Student: The target is a bacterial protein adenylyltransferase.

Target sequence: MESLFEKLSQEQHLRGLNQDAFAHRGAEILGTLNARTPIREGNGRTQREFVRALAHKNGYWADWSKVSREELYKASDVSFMRGENTLFEELLKTAIEPIS

Starting binder: MSDFFDFISKEDLAALAEMFLEYVRASERGRFSEKHREVKKLAEKLLKYRDEPDNPEYRGETSTLARMFLYLIKLDEEEERRRR

Predicted complex (target, then binder):
């Protein structure tokens, strides 16, 4: 239960990661949150906003408007059913950009 | 005399999620001082009651949401300390 946030602290809150590395770690976070709290309208939005807040603290802007709801549901289903976060990672690569 | 946090309804969970979203937006604009304390108190209260008998369906969601709040608040507090 608590290992996600302990792991984030051990990884220095994802500080210093380049864009691709951040997208990879962010996808793992989304997959872990998705497994613990099944996707509902409110929960999916809070999960995405958590990653957006973490991205912002690490110098990235995450624009979830670049990703359709259908793409998010598909990524969530694949992550939940198969434990594969590659679709979440593709979506994050689309959504994030350096703030500067 | 029941405490609302002894039984977390779907509406209460949704309200907590909205407070989380408002906190994130305020924190990004550096306007987190008062909302920060209210959200922190609520999240700490929810974690205090996580092991009480309640609707098992929502217990994990409540704990996870509260931990997300406290994690981001901790980072904001660390950032504020560094600025001083």
């Amino acid at each position: 239960m608590e290992s996600l946030f302990e792991k984030l602290s051990q990884e220095q809150h994802l500080r210093g990661l380049n864009q691709d590395a951040f997208a990879h770690r962010g996808a793992e976070i989304l997959g872990t949150l998705n497994a613990r709290t099944p996707i509902r309208e409110g929960n999916g939005r809070t999960q995405r906003e958590f990653v957006r807040a973490l991205a912002h603290k690490n110098g990235y802007w995450a624009d979830w408007s670049k990703v359709s709801r259908e793409e998010l549901y598909k990524a969530s289903d694949v992550s939940f059913m198969r434990g594969e976060n590659t679709l979440f990672e593709e979506l994050l690569k689309t959504a994030i950009e350096p703030i500067s | 005399m029941s405490d609302f946090f002894d039984f977390i309804s779907k509406e209460d969970l949704a309200a907590l999620a909205e407070m989380f979203l408002e906190y994130v937006r305020a924190s990004e604009r550096g306007r987190f001082s008062e909302k920060h304390r209210e959200v922190k108190k609520l999240a700490e209260k929810l974690l205090k009651y996580r092991d009480e008998p309640d609707n098992p369906e929502y217990r994990g969601e409540t704990s996870t949401l509260a931990r997300m709040f406290l994690y981001l608040i901790k980072l904001d507090e660390e950032e504020e300390r560094r600025r001083r």

Every structure and binding change here comes from computer prediction rather than measurement.

How does predicted affinity respond to V24P and D76L in the binder?

Tutor: It falls sharply, and the starting design remains the template. Binder Val24 rests against target Ala53, and binder Asp76 forms a salt bridge with target Lys57. The variant cannot be placed reliably. Proline may distort helix 2, and leucine cannot pair with a charge, so either change could be responsible.

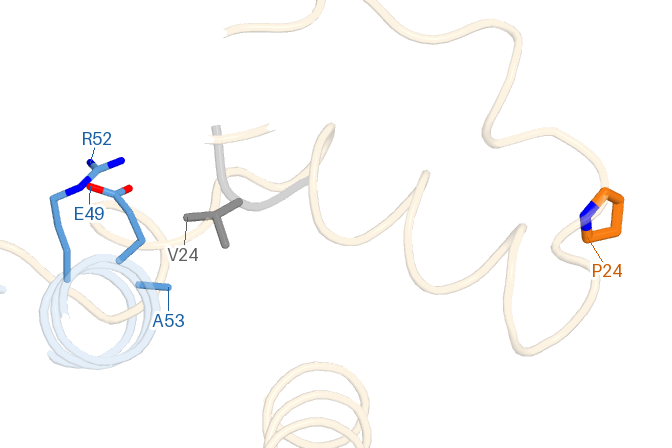
V24P, overlaid on the template's pose near target Glu49, Arg52 and Ala53, with the old side chain gray, the new one orange and target residues blue. Here and below, any dashes link polar atoms that lie close in one sampled model; a bond that most other predictions lack is treated as absent in the text.

Student: Would A17R and T64L disrupt binding?

Tutor: No, they greatly enhance predicted binding, and this becomes the template. In binder helix 4, Thr64 only grazes target Phe5, Leu33 and Thr37, whereas leucine packs against target Met1, Phe5 and Leu33. A nonpolar side chain plausibly suits that greasy patch. Binder Arg17 brushes target Gly42, Asn43 and Thr46 and may also contribute.

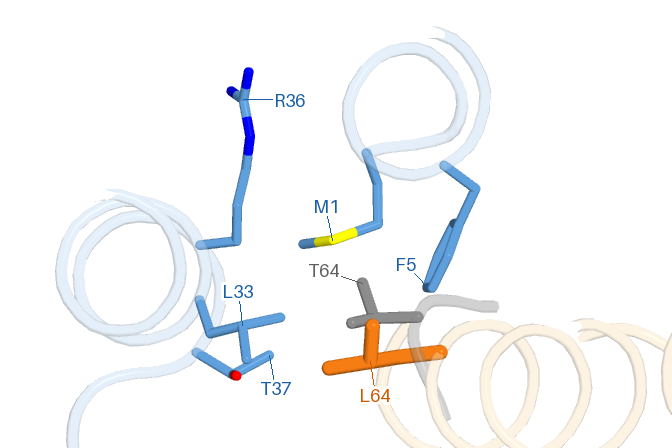
T64L beside target Met1, Phe5, Leu33, Arg36 and Thr37.

Student: Are R67E and E79D bad news for binding?

Tutor: Neither good nor bad, as predicted, so the template stays. Binder position 67 keeps touching target Phe5 while trading a salt bridge with target Glu2 for one with Arg36. Binder Asp79 pairs with target Arg15, where glutamate merely skimmed target Lys57. The exchanges may roughly balance.

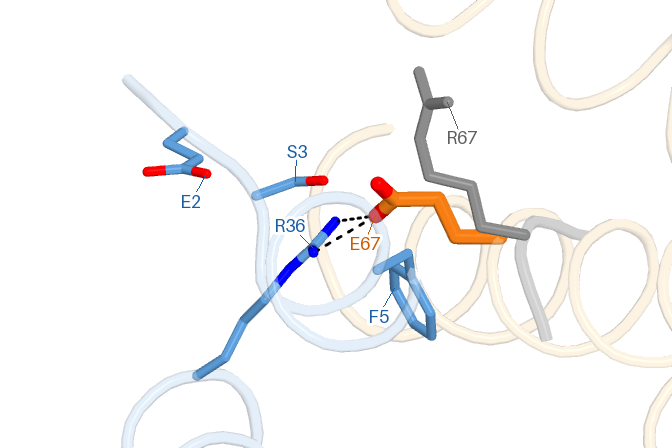
R67E among target Glu2, Phe5 and Arg36.

Student: Is M19E with E79D likely to be harmful?

Tutor: No, it is predicted to be neutral, and neither change is kept. Binder position 19 has no lasting contact with the target as either residue. Binder Asp79 again pairs with target Arg15, without evident benefit.

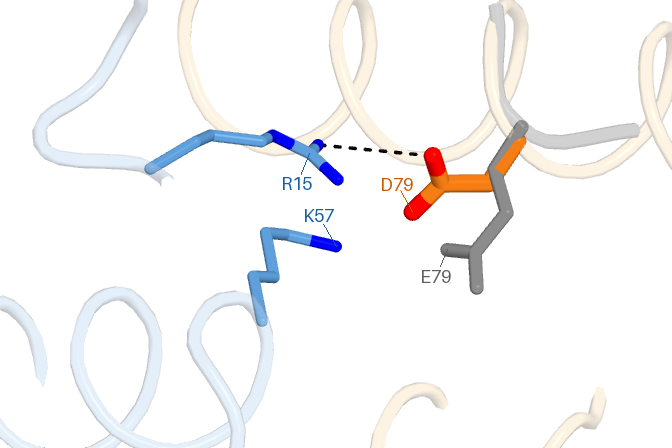
E79D near target Arg15 and Lys57.

Student: Would M68L and D76Y count as affinity-maturing changes?

Tutor: No, they severely erode predicted affinity and are discarded. In the template, binder Met68 nestles among target Phe5, Leu33 and Phe50. Branched leucine may fit there poorly, while tyrosine removes the charge that pairs with target Lys57. With no dependable pose for the variant, both explanations are tentative.

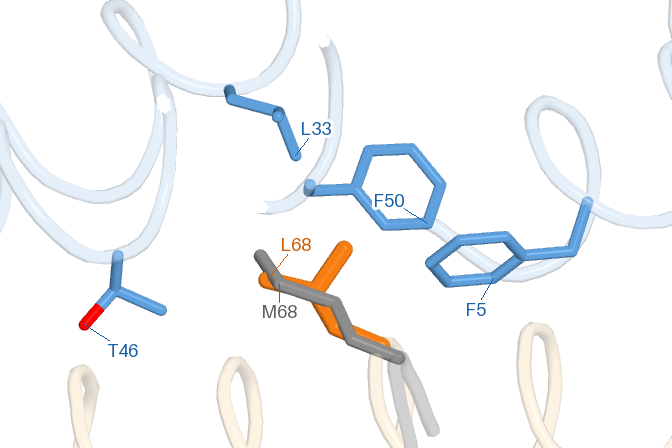
M68L with target Phe5, Leu33, Thr46 and Phe50.

Student: Describe the change in predicted affinity from R17H and L21K.

Tutor: It holds steady, and the template stands. Binder His17 hydrogen-bonds to target Asn43 and Thr46, which arginine only brushed. Binder Lys21 retains leucine's contact with target Glu49 but loses Arg45, whose salt bridge to binder Glu18 also disappears. Gains and losses may cancel.

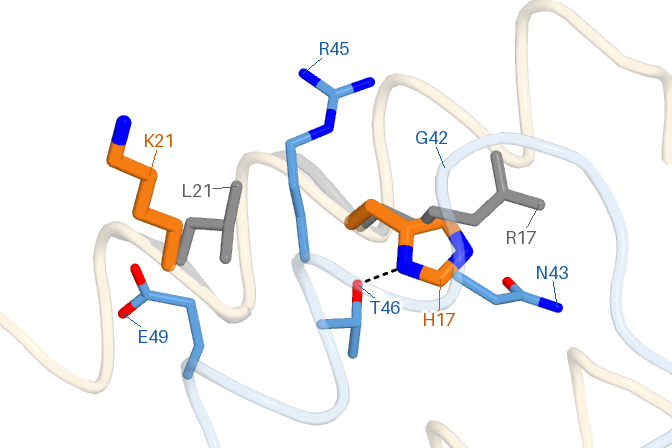
R17H and L21K alongside target Asn43, Arg45, Thr46 and Glu49.

Student: Would R17F and R25K disrupt binding?

Tutor: Yes, predicted binding is badly disrupted, so both are dropped. Binder Phe17 gains packing against target Arg45 and Thr46. However, binder Arg25 had bridged to target Glu49 and leaned on Arg52, and lysine maintains neither contact. That loss may matter, though the phenylalanine could also be at fault.

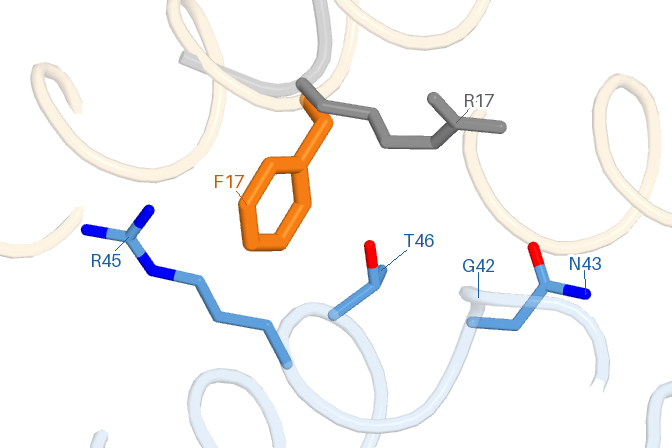
R17F beside target Gly42, Asn43, Arg45 and Thr46.

Student: Is the step with R17N and R67M bad news?

Tutor: Yes, modelled binding weakens, and the template is unchanged. Binder Asn17 makes a hydrogen bond to target Thr46. Binder Met67 still touches target Phe5 but gives up the salt bridge to Glu2. Unlike glutamate earlier, it finds no replacement partner, which may explain the decline.

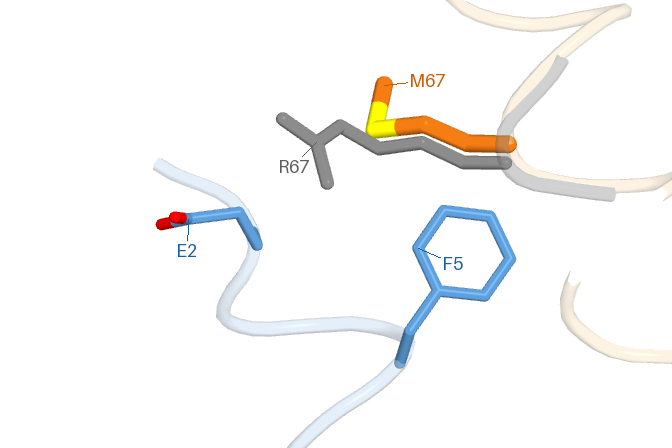
R67M next to target Glu2 and Phe5.

Student: Are P53I and E79D likely to harm binding?

Tutor: No, they are predicted to help, and both enter the template. The contacts do not explain why. Binder position 53 lies in a loop with no persistent target contact before or after, and binder Asp79 has none here either. E79D appeared in neutral steps earlier, which hints at a role for P53I without isolating it.

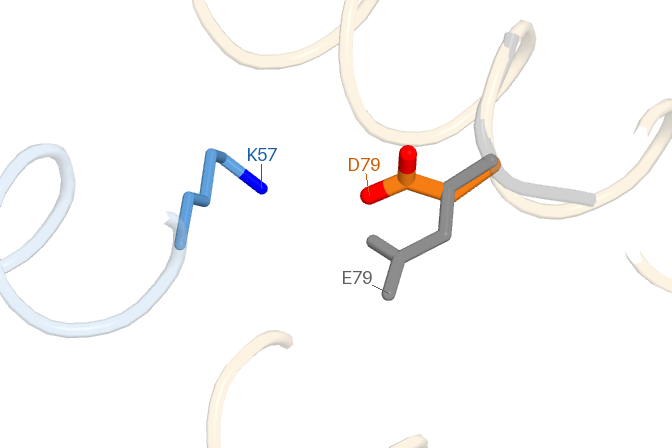
E79D near target Lys57.

Student: Would L21I and V24F mature affinity?

Tutor: No, computed affinity erodes steeply, and neither is retained. Binder Ile21 keeps target Arg45 and Glu49 and adds Thr46. At binder position 24, phenylalanine still touches target Glu49 but exchanges Ala53 for Phe50. The ring may be too bulky for close helix packing, although isoleucine's different branching could contribute.

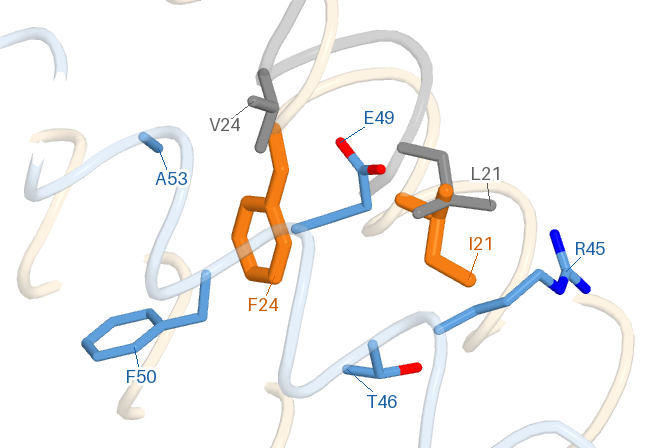
L21I and V24F facing target Arg45, Thr46, Glu49, Phe50 and Ala53.

Student: What happens to predicted affinity with E61R and R67H?

Tutor: It stays level, so the template holds. Binder Arg61 hydrogen-bonds to target Asn43, which glutamate scarcely reached. Binder His67 lies against target Glu2 and Phe5 without arginine's salt bridge. Binder Arg50 now pairs with that glutamate instead, perhaps compensating.

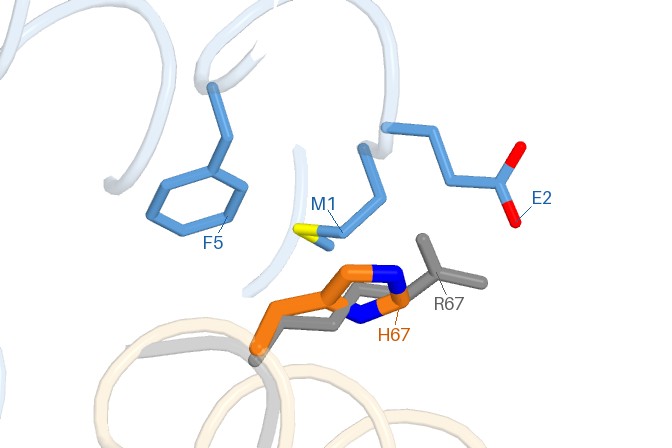
R67H beside target Met1, Glu2 and Phe5.

Student: Would R17L and L72Y disrupt binding?

Tutor: Yes, binding is expected to weaken, and both are set aside. Binder Leu17 has a lighter hold on target Thr46 than arginine did. Binder Tyr72 keeps target Ala53 and Lys57 but loses Phe50, and binder Phe20 loses its packing on target Thr46, Glu49 and Phe50. The larger tyrosine may unsettle this cluster.

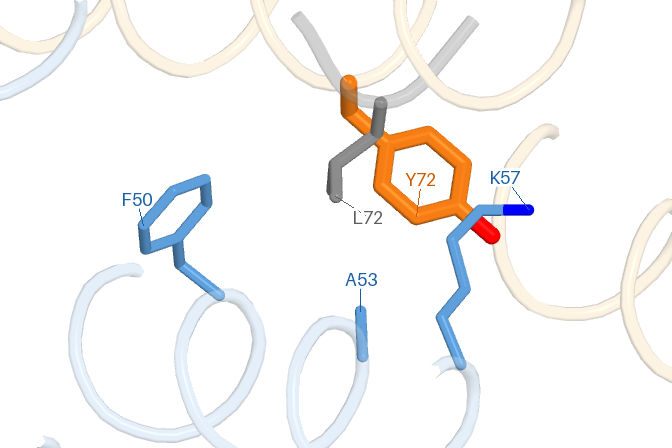
L72Y with target Phe50, Ala53 and Lys57.

Student: Do F20I and R82K spell bad news for binding?

Tutor: Yes, very bad news in the prediction, so the template stays. Binder Phe20 spans target Thr46, Glu49 and Phe50, while isoleucine holds none of them, probably for lack of reach. Binder Lys82 no longer sits close to the like charge of target Arg15, as arginine did. That should be harmless, making the missing ring the likelier cause.

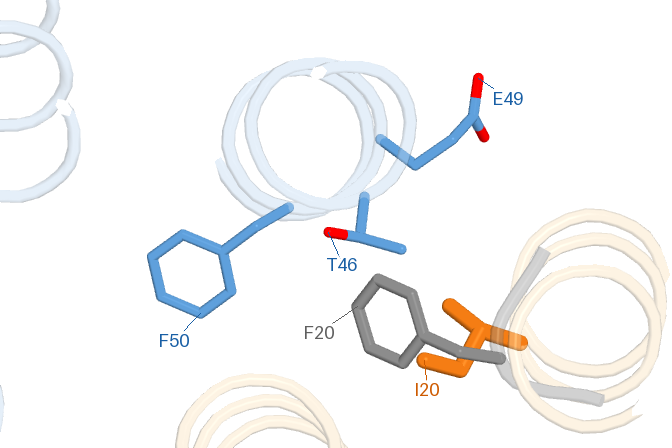
F20I opposite target Thr46, Glu49 and Phe50.

Student: Are F20H and M68L likely to be harmful?

Tutor: Yes, the predicted harm is large, and neither is kept. No reliable bound arrangement emerges. Binder Phe20 and Met68 meet target Phe50 from different helices, so a more polar ring and a shorter, branched chain may weaken the same hydrophobic core. Their effects cannot be separated.

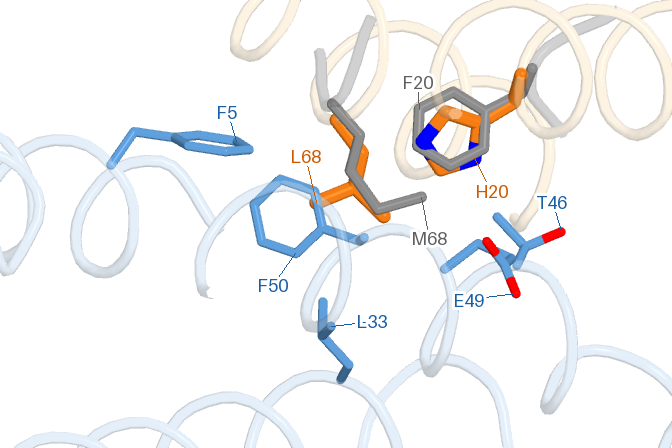
M68L and F20H around target Phe5, Leu33, Thr46, Glu49 and Phe50.

Student: Would E28I with R67E be an affinity-maturing step?

Tutor: Yes, predicted affinity improves, and this becomes the template. Binder Ile28 gives up glutamate's salt bridge to target Arg52 but stays against His56 and Trp61, whose rings may prefer a nonpolar neighbour. Binder Glu67 again switches from target Glu2 to Arg36, and binder Asp79 pairs with target Lys57. R67E was part of a neutral step before, so E28I may matter more, but the template differed then.

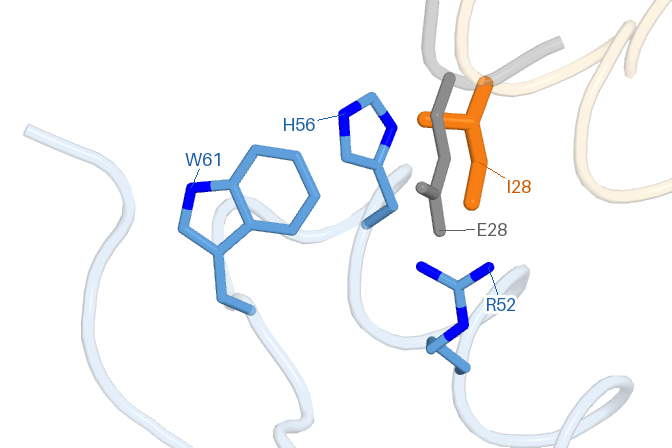
E28I beside target Arg52, His56 and Trp61.

Student: Describe the effect of R25Y and M68R on predicted affinity.

Tutor: It drops a long way, and the template is retained. Binder Tyr25 leans on target Glu49, where arginine only grazed target Arg52. Binder Arg68 takes methionine's place among target Phe5, Leu33 and Phe50 and hydrogen-bonds to Thr46. Burying a charge in such oily surroundings probably costs more than that bond repays.

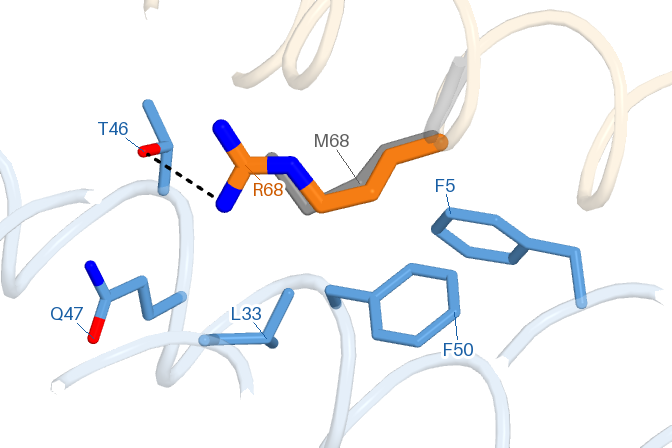
M68R among target Phe5, Leu33, Thr46 and Phe50.

Student: Would F20S and L64F disrupt binding?

Tutor: Yes, modelled binding suffers heavily, so both are dropped. Small, polar serine loses all the packing of binder Phe20, echoing the isoleucine result. Binder Phe64 keeps target Phe5 and Leu33 and swaps Arg36 for Thr37. The gap left on helix 2 looks the likelier problem, though the added bulk on helix 4 might hurt too.

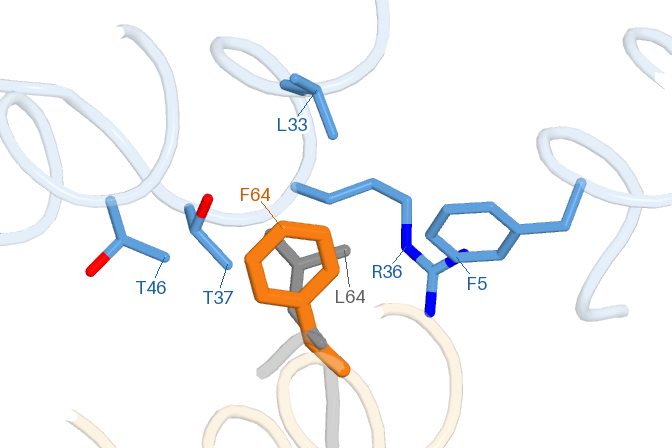
L64F near target Phe5, Leu33, Arg36 and Thr37.

Student: Are L21V and L64I bad news?

Tutor: No, predicted binding is much the same, and the template stands. Binder Val21 keeps target Arg45 and Glu49 but loses Thr46. Binder Ile64 leaves target Phe5 and Leu33, sitting against Arg36 and Thr37. New contacts may compensate, including a hydrogen bond from binder Arg17 to the backbone of target Glu41.

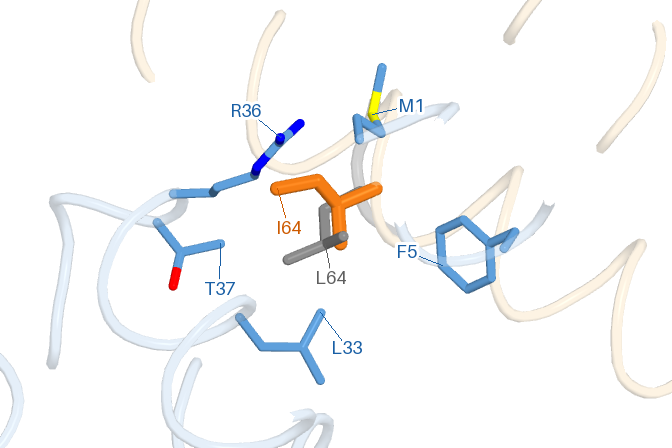
L64I with target Phe5, Leu33, Arg36 and Thr37.

Student: Are E67K and R82W likely to harm binding?

Tutor: Yes, they are predicted to weaken it, and neither is adopted. Binder Lys67 stays on target Phe5 and bridges to Glu2 instead of Arg36. Binder Trp82 packs against target Arg15, replacing a close approach of like charges. Both look reasonable, so the contacts leave this decline unexplained.

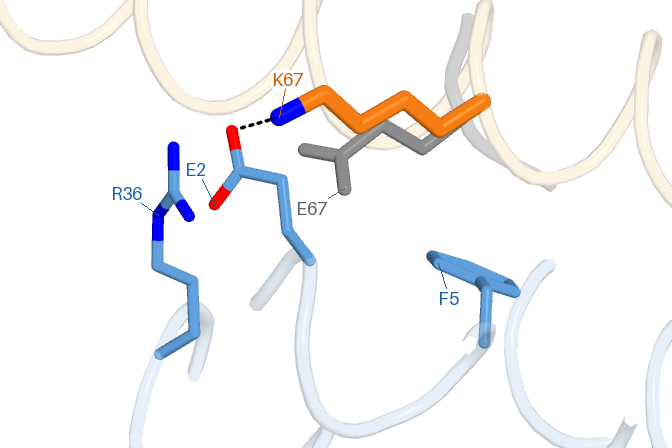
E67K among target Glu2, Phe5 and Arg36.

Student: Which design comes out best overall?

Tutor: The template carrying A17R, E28I, P53I, T64L, R67E and E79D. Its predicted binding is far better than that of the starting design, and its interface is modelled with confidence.

Final binder: MSDFFDFISKEDLAALREMFLEYVRASIRGRFSEKHREVKKLAEKLLKYRDEIDNPEYRGETSLLAEMFLYLIKLDEEDERRRR

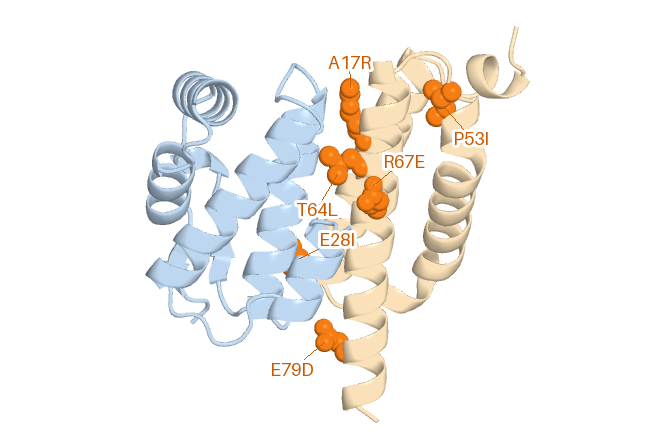
The final complex, with the target pale blue, the binder pale orange and side chains that differ from the start as orange spheres.

Student: What does this target want from a binder?

Tutor: The predictions favor hydrophobic cover over target Phe5, Leu33 and Phe50. The binder supplies it with a large nonpolar ring at Phe20, a flexible, uncharged chain at Met68, and aliphatic residues at Leu64 and Leu72. Binder Tyr71 joins that cluster and hydrogen-bonds to target His13, though no step tests it. Along binder helix 2, they favor modest aliphatic side chains at 21 and 24, and apparently a nonpolar one at 28 against target His56 and Trp61.

Charges fit best around the edge, where binder Glu18, Glu67 and Asp76 pair with target Arg45, Arg36 and Lys57, respectively. Binder positions 17 and 67 tolerate some variety, but an added salt bridge or hydrogen bond does not guarantee a predicted gain. Because the changes come in pairs, the cautions are inferences: in the binder, avoid removing the phenyl ring at 20, putting proline or bulk at 24, introducing charge or branching at 68, enlarging 72, or losing the acid at 76.